# Edits to a minibinder against a NifU N-terminal domain protein

The target was the NIF system FeS cluster assembly NifU N-terminal domain-containing protein from Candidatus Pacearchaeota.

Target sequence: MTHLDLYKEHILDLYKHPHNFGEIENATHKAEAYNSLCGDQIEVSIINEDDKIKDIKFQGYGCAISIAAASMLTDKIKDMPIEKVKRLAKDDVIKMLNIPISPPRLKCALHSLDAIKKALDK

Starting binder sequence: PPFWEELFSEETLRIIRDIVRYAKRRGMSRVETLDYAIEIFKNRGYDLFDIIDVVSAVYRRLR

Structure prediction before any mutation:
Amino acid sequence: MTHLDLYKEHILDLYKHPHNFGEIENATHKAEAYNSLCGDQIEVSIINEDDKIKDIKFQGYGCAISIAAASMLTDKIKDMPIEKVKRLAKDDVIKMLNIPISPPRLKCALHSLDAIKKALDK
Amino acid sequence: PPFWEELFSEETLRIIRDIVRYAKRRGMSRVETLDYAIEIFKNRGYDLFDIIDVVSAVYRRLR
Repeated sequence: MTHLDLYKEHILDLYKHPHNFGEIENATHKAEAYNSLCGDQIEVSIINEDDKIKDIKFQGYGCAISIAAASMLTDKIKDMPIEKVKRLAKDDVIKMLNIPISPPRLKCALHSLDAIKKALDK
Repeated sequence: PPFWEELFSEETLRIIRDIVRYAKRRGMSRVETLDYAIEIFKNRGYDLFDIIDVVSAVYRRLR
């Protein structure tokens, strides 16, 4: 089994068992994002406390890359200052996946980042 | 429609629908259905994420 195969299995595992999946009632920030290219729909719910991500969940459906990226990103940003989250680069998110991402799937990989920034931009 | 629908022939899509329908009639969960379909299509030249995405979409659309 190659390193690439291990990264793909991790993505499949996160698709099958996403982290931080659900909805937060009484969230301080919420947003929905829809990706017409893949038919993905993701909703994020965030608790902002002391200008940090106190809690975050996402819900919806999407391609394997989109759901796995959402799982990794929501894990990464817990307890992170809001201003740092707003400055996350697209490349930082793509690198988390550790596999080559085809051009059509780039939007899938970035879907959760877009939804999170949309939620915080209110 | 999602771009992955164009990656599979109508014959293959019909087979995928039959596989998912069978899995649902057997009471298989979404995860069990994915594992089942992946085993059927592995080593047939399909990209793993194309299989996952088309099977998941079919699972979501079938009753």

All structures, and all effects of edits on binding, were computed rather than measured.

## 1. Variant D53R

The edit D53R, in the binder's third helix, gave a large predicted loss relative to the starting design. Asp53 had formed a salt bridge with target Arg105, hydrogen-bonded to the backbone of target Ala64 and rested against target Cys63. The variant could not be placed reliably, but a longer, positive side chain would probably repel the arginine that aspartate had attracted.

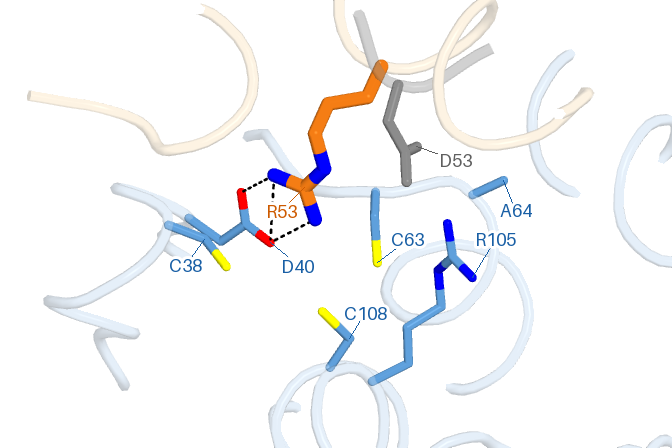
D53R is shown with the old side chain in gray, the new one in orange and target residues, including Cys63, Ala64 and Arg105, in blue. Throughout, dashed lines are the polar contacts of just the one model drawn; a bond that most other predictions lack is treated as absent in the text.

## 2. Variant R60P

With R60P, further along the same helix, predicted affinity was much lower. Binder Arg60 had lain against target Tyr61, and no dependable complex emerged with proline. Proline lacks both the reach of arginine and a backbone amide hydrogen, so it may have disturbed the helix as well as removing the contact.

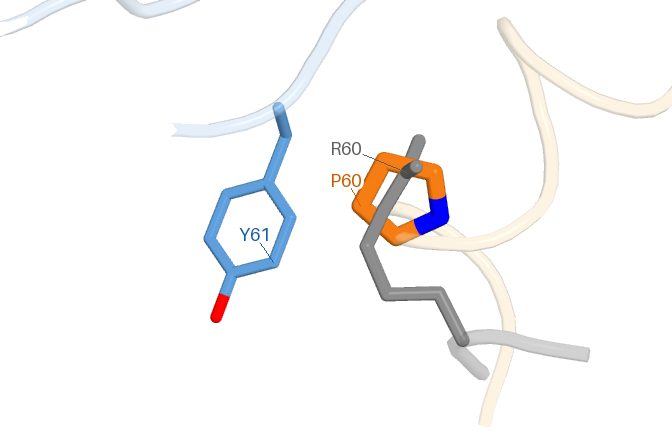
R60P is shown beside target Tyr61.

## 3. Variant D35L and L48R

Together, D35L in the second helix and L48R in the third were expected to hurt binding badly. Binder Asp35 had formed a salt bridge with target Lys16, whereas binder Leu48 only grazed target Lys8. The new contacts were uncertain. Both edits made the binder more positive opposite these lysines, a plausible penalty, although their effects could not be separated.

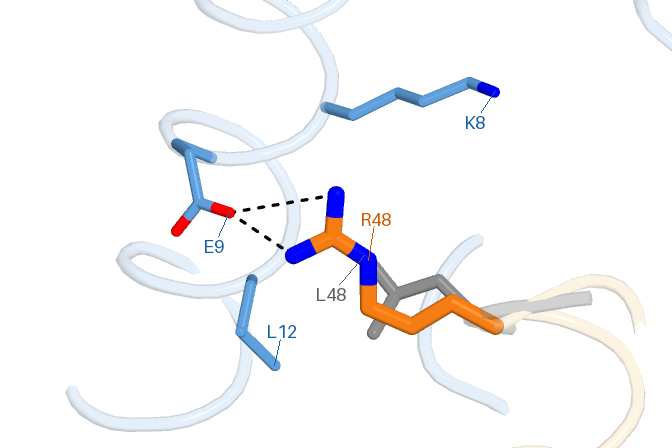
L48R is shown with target Lys8, Glu9 and Leu12.

## 4. Variant P2Y and V31Q

A large predicted loss followed P2Y, in the N-terminal loop, combined with V31Q, in the second helix. Binder Pro2 had touched target Cys38, and binder Val31 had touched target Lys16. Larger, more polar side chains may have fitted poorly, but without a trustworthy model of the complex the cause remained open.

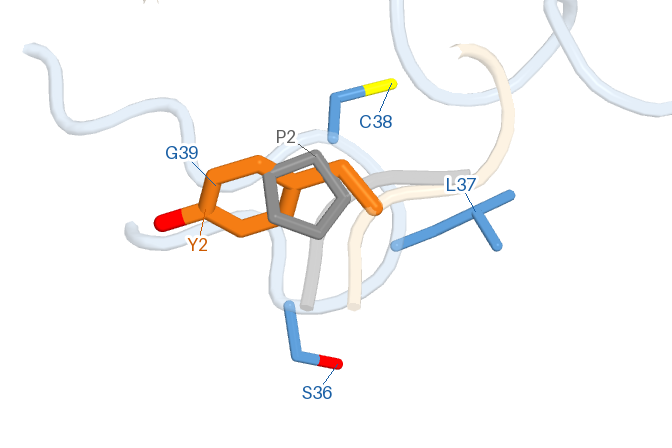
P2Y is shown near target Ser36, Leu37, Cys38 and Gly39.

## 5. Variant S56Y

S56Y, in the third helix, lowered predicted affinity. Binder Ser56 had hydrogen-bonded to target Tyr15. The new ring still touched that residue and reached target Gly62, but the hydrogen bond was gone. Binder Pro2 also left target Cys38, and binder Arg30 lost its bond to the backbone of target Lys16, suggesting that the added bulk unsettled other parts of the interface.

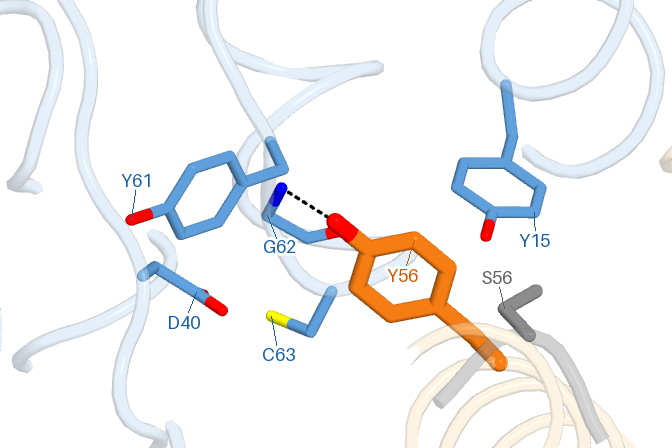
S56Y is shown among target residues including Tyr15, Gly62 and Cys63.

## 6. Variant R60Y

R60Y was expected to hurt binding. Unlike binder Arg60, which had leaned on target Tyr61, the tyrosine made no lasting contact with the target. The long, flexible, positive side chain of arginine probably suited that aromatic ring better. The loss was smaller than with proline, consistent with tyrosine being easier to accommodate in a helix.

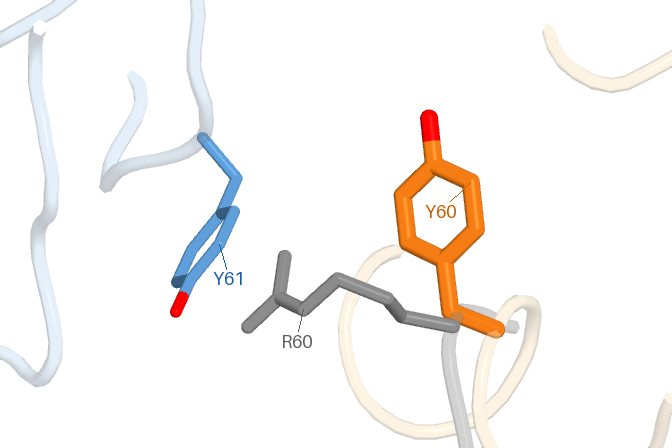
R60Y is shown with target Tyr61.

## 7. Variant D35Y

Predicted affinity fell sharply with D35Y alone. The edit removed the binder carboxylate that had paired with target Lys16, and the binding arrangement was left unresolved. Together with the earlier variant containing leucine here, this suggested that the negative charge at binder position 35 mattered.

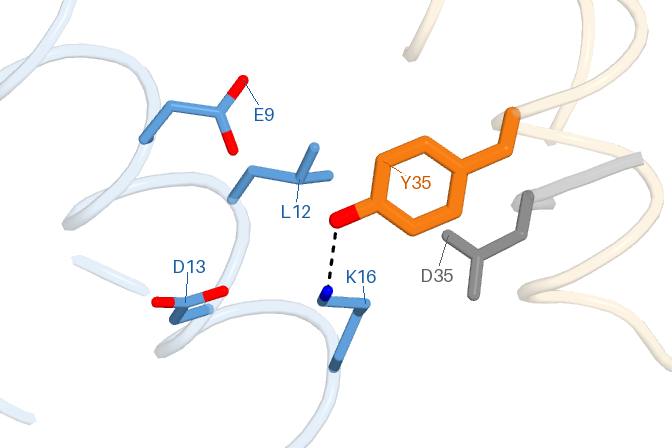
D35Y is shown with target Glu9, Leu12, Asp13 and Lys16.

## 8. Variant I52E

I52E, in the third helix, produced a large predicted loss. Binder Ile52 had nestled against target Leu12 and Tyr15. No convincing complex was obtained with glutamate, but pressing a carboxylate against this largely nonpolar patch would probably strip it of water without offering a compensating charge.

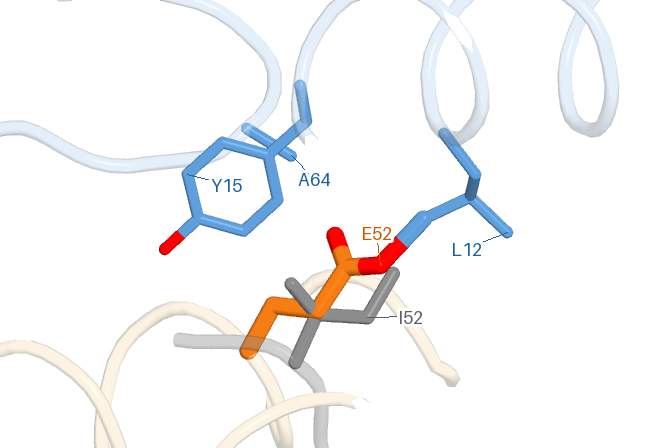
I52E is shown with target Leu12, Tyr15 and Ala64.

## 9. Variant F3N and F49D

Predicted affinity was far lower with F3N in the N-terminal loop and F49D in the third helix. Binder Phe3 had contacted target Leu37, Cys38, Pro104 and Arg105, with a main-chain hydrogen bond to that leucine. Binder Phe49 had lain against target Lys8, Ile11, Ile65 and Ile99. The variant's position on the target was uncertain. Short polar side chains presumably covered less of these surfaces, but neither edit could be blamed individually.

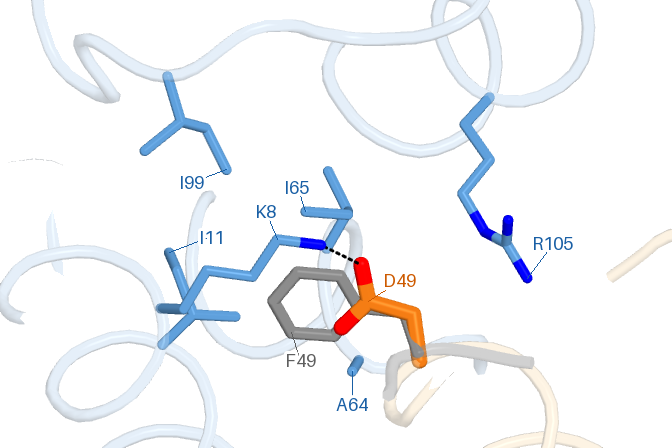
F49D is shown with target residues including Lys8, Ile11, Ile65, Ile99 and Arg105.

## 10. Variant F3L and R30S

Pairing F3L with the second-helix edit R30S gave a predicted loss. Of the phenylalanine's partners, binder Leu3 retained only target Arg105, and neighboring binder Pro2 lost target Cys38. Binder Ser30 made no persistent contact where arginine had bonded to the backbone of target Lys16. Either the smaller hydrophobic group in the loop or the shorter reach of serine could have contributed.

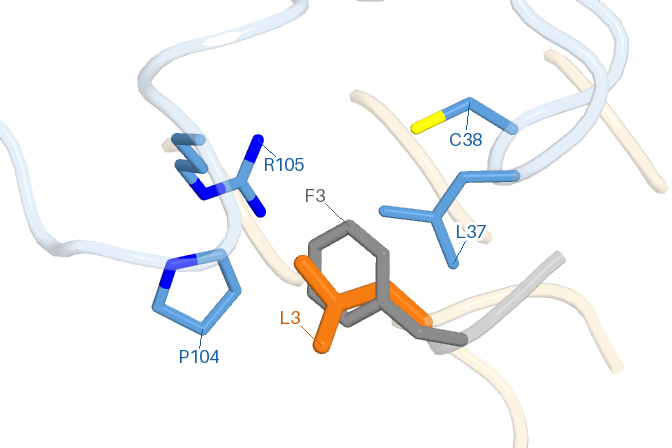
F3L is shown with target Leu37, Cys38, Pro104 and Arg105.

## 11. Variant W4E and R30D

The loop edit W4E, together with R30D, was expected to hurt binding greatly. Binder Trp4 had only brushed target Cys38, while binder Arg30 had hydrogen-bonded to the backbone of target Lys16. Aspartate cannot donate such a bond, which offered one explanation, although the new complex was too uncertain to interpret. The starting sequence remained the best design so far.

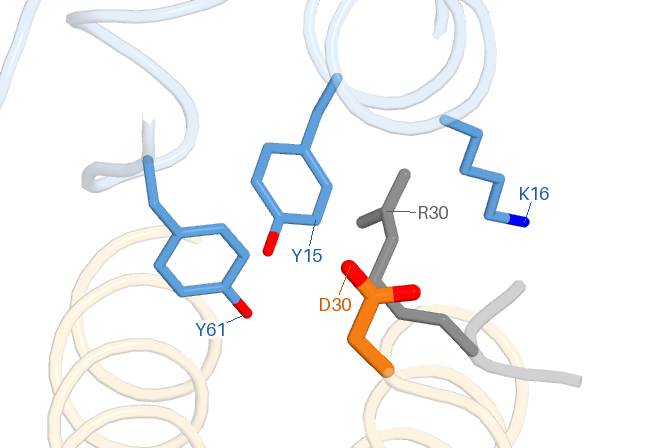
R30D is shown with target Tyr15, Lys16 and Tyr61.

## 12. Variant W4Y and D18E

W4Y and the first-helix edit D18E gave a predicted gain, and both were carried forward. Binder Tyr4 hydrogen-bonded to the backbone of target Cys38, which tryptophan had scarcely reached. Elsewhere, binder Phe49 gained a backbone hydrogen bond to target Arg105, while binder Arg30 lost its bond to target Lys16. Binder position 18 had no regular target partner before or after, so the tyrosine seemed the likelier contributor, though it was not tested alone.

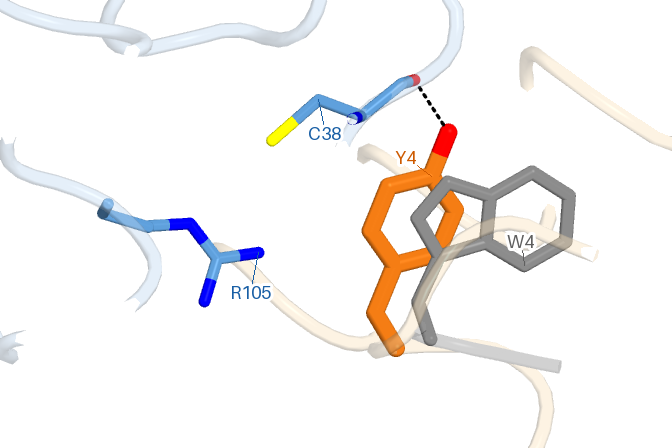
W4Y is shown with target Cys38 and Arg105.

## 13. Variant P1N and F49E

With P1N and F49E, predicted affinity was lower than for the best design so far. Binder position 1 held no stable contact in either form. Binder Glu49 formed a salt bridge with target Arg105 but gave up the ring's contacts with target Lys8, Ile11, Ala64, Ile65 and Ile99.

Binder Asp47 and Leu48 now engaged target Lys8, and binder Leu34 met target Lys16. However, binder Tyr4 and Arg30 lost hydrogen bonds to the backbones of target Cys38 and Tyr15, respectively. In this setting, the losses apparently outweighed the new interactions.

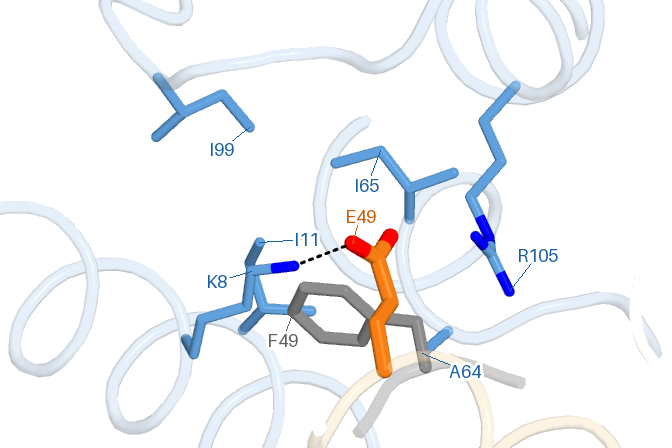
F49E is shown with target Lys8, Ile11, Ala64, Ile65, Ile99 and Arg105.

## 14. Variant L7G and Y59M

Predicted affinity was much higher with L7G in the N-terminal loop and Y59M in the third helix, and this variant became the best design so far. Binder Met59 settled against target Tyr15, whereas the tyrosine it replaced had lacked a consistent partner. Binder position 7 had none before or after.

The binder also shifted on the target. Its Phe3 exchanged target Cys38 for Cys108, its Val31 moved from target Lys16 to His17, its Arg30 came against target Tyr15, and its Tyr4 lost the bond to target Cys38. Flexible, nonpolar methionine may have fitted the target's ring well, and glycine may have let the loop adjust, but their contributions were not isolated.

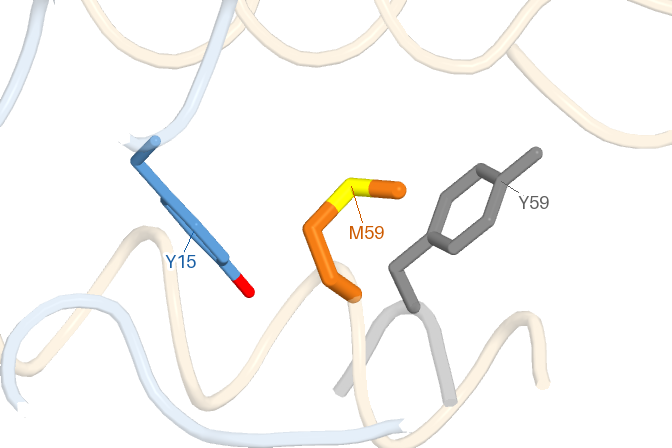
Y59M is shown beside target Tyr15, with the old binder superimposed on the new pose.

## 15. Variant F49E

F49E, now made alone, was expected to help binding and was retained. In the shifted complex, binder Phe49 had touched target Lys8, Ile99 and Arg105, but no longer target Ile11, Ala64 or Ile65. Glutamate formed salt bridges with both target Lys8 and Arg105. Compared with variant 13, it probably had less nonpolar contact to forfeit and better access to the positive charges, although that earlier variant had also carried P1N.

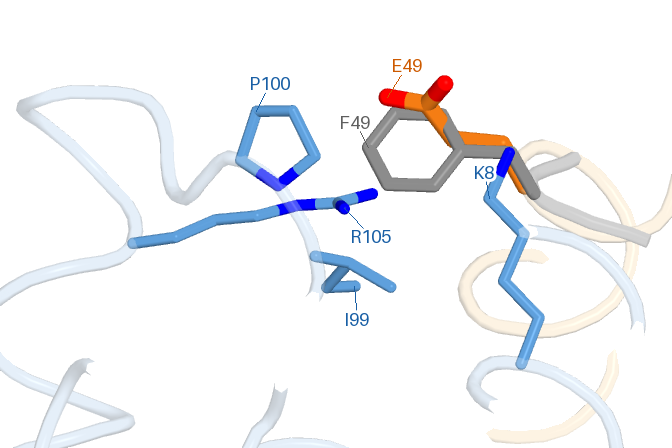
F49E is shown with target Lys8, Ile99, Pro100 and Arg105.

## 16. Variant F3Y and D53E

F3Y and D53E together caused a large predicted loss. In the best design so far, binder Phe3 sat among target Cys38, Pro104, Arg105 and Cys108, and binder Asp53 was paired with that same arginine. The variant yielded no reliable arrangement. Since the edits added only a hydroxyl and a methylene, at least one of these sites appeared to demand a close fit.

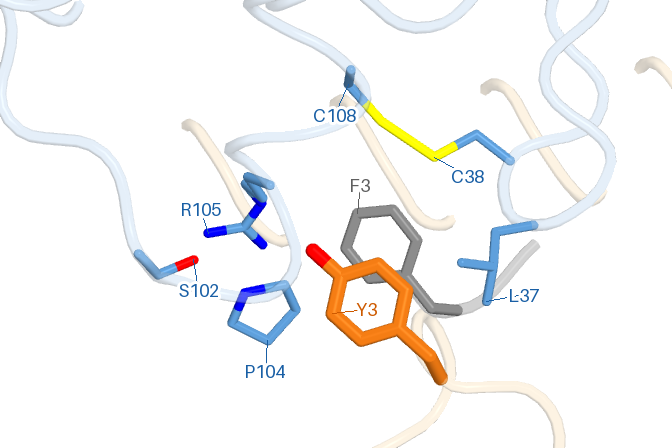
F3Y is shown with target residues including Cys38, Pro104, Arg105 and Cys108.

## 17. Variant R30M and R63G

R30M combined with the C-terminal edit R63G lowered predicted affinity. Binder Arg30 had lain against target Tyr15 and hydrogen-bonded to its backbone, whereas methionine merely skimmed target Tyr15 and Lys16. Binder Arg63 had formed a salt bridge with target Asp40 and touched target Tyr61, and glycine preserved neither interaction. Removing either arginine could plausibly have accounted for the loss.

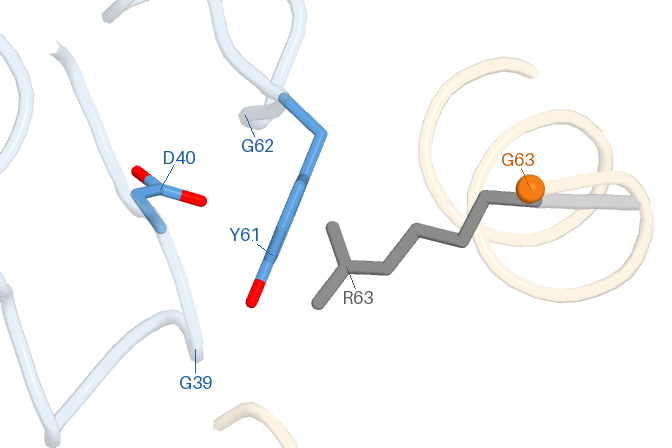
R63G is shown with target Gly39, Asp40, Tyr61 and Gly62.

## The best design and what the predictions favored

Variant 15 was the best design overall, carrying W4Y, L7G, D18E, F49E and Y59M. Its predicted affinity was much higher than that of the starting design, and its interface was modelled with confidence.

Final binder sequence: PPFYEEGFSEETLRIIREIVRYAKRRGMSRVETLDYAIEIFKNRGYDLEDIIDVVSAVMRRLR

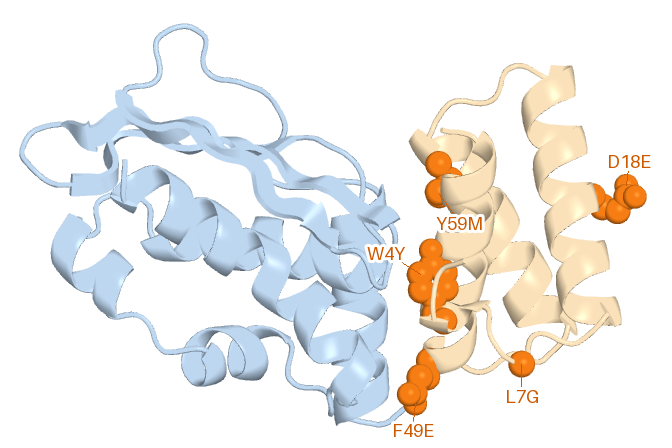
The final complex is shown with the target in pale blue, the binder in pale orange and the side chains that differ from the start as orange spheres.

The predictions favored nonpolar coverage of target Leu12 and Tyr15, supplied by binder Leu34, Ile38, Ile51, Ile52, Val55 and Met59. Complementary charges accompanied it: binder Asp35 paired with target Lys16, binder Asp53 with target Arg105, and binder Arg63 with target Asp40. Glutamate at binder position 49 bridged target Lys8 and Arg105, but was favored only after the shift that came with Gly7 and Met59 in the binder. The preferred binder also had Phe3 against target Pro104 and Arg105, tyrosine at position 4, a small serine at 56, and an arginine at 30 able to reach the target backbone.

Single edits argued against placing a negative charge at binder position 52, reversing the charge at 53, introducing a bulky ring at 35 or 56, or exchanging Arg60 for proline or tyrosine, although that arginine was not among the final contacts. Paired edits suggested, less directly, that predicted binding was best served by leaving binder Phe3, Arg30 and Arg63 in place.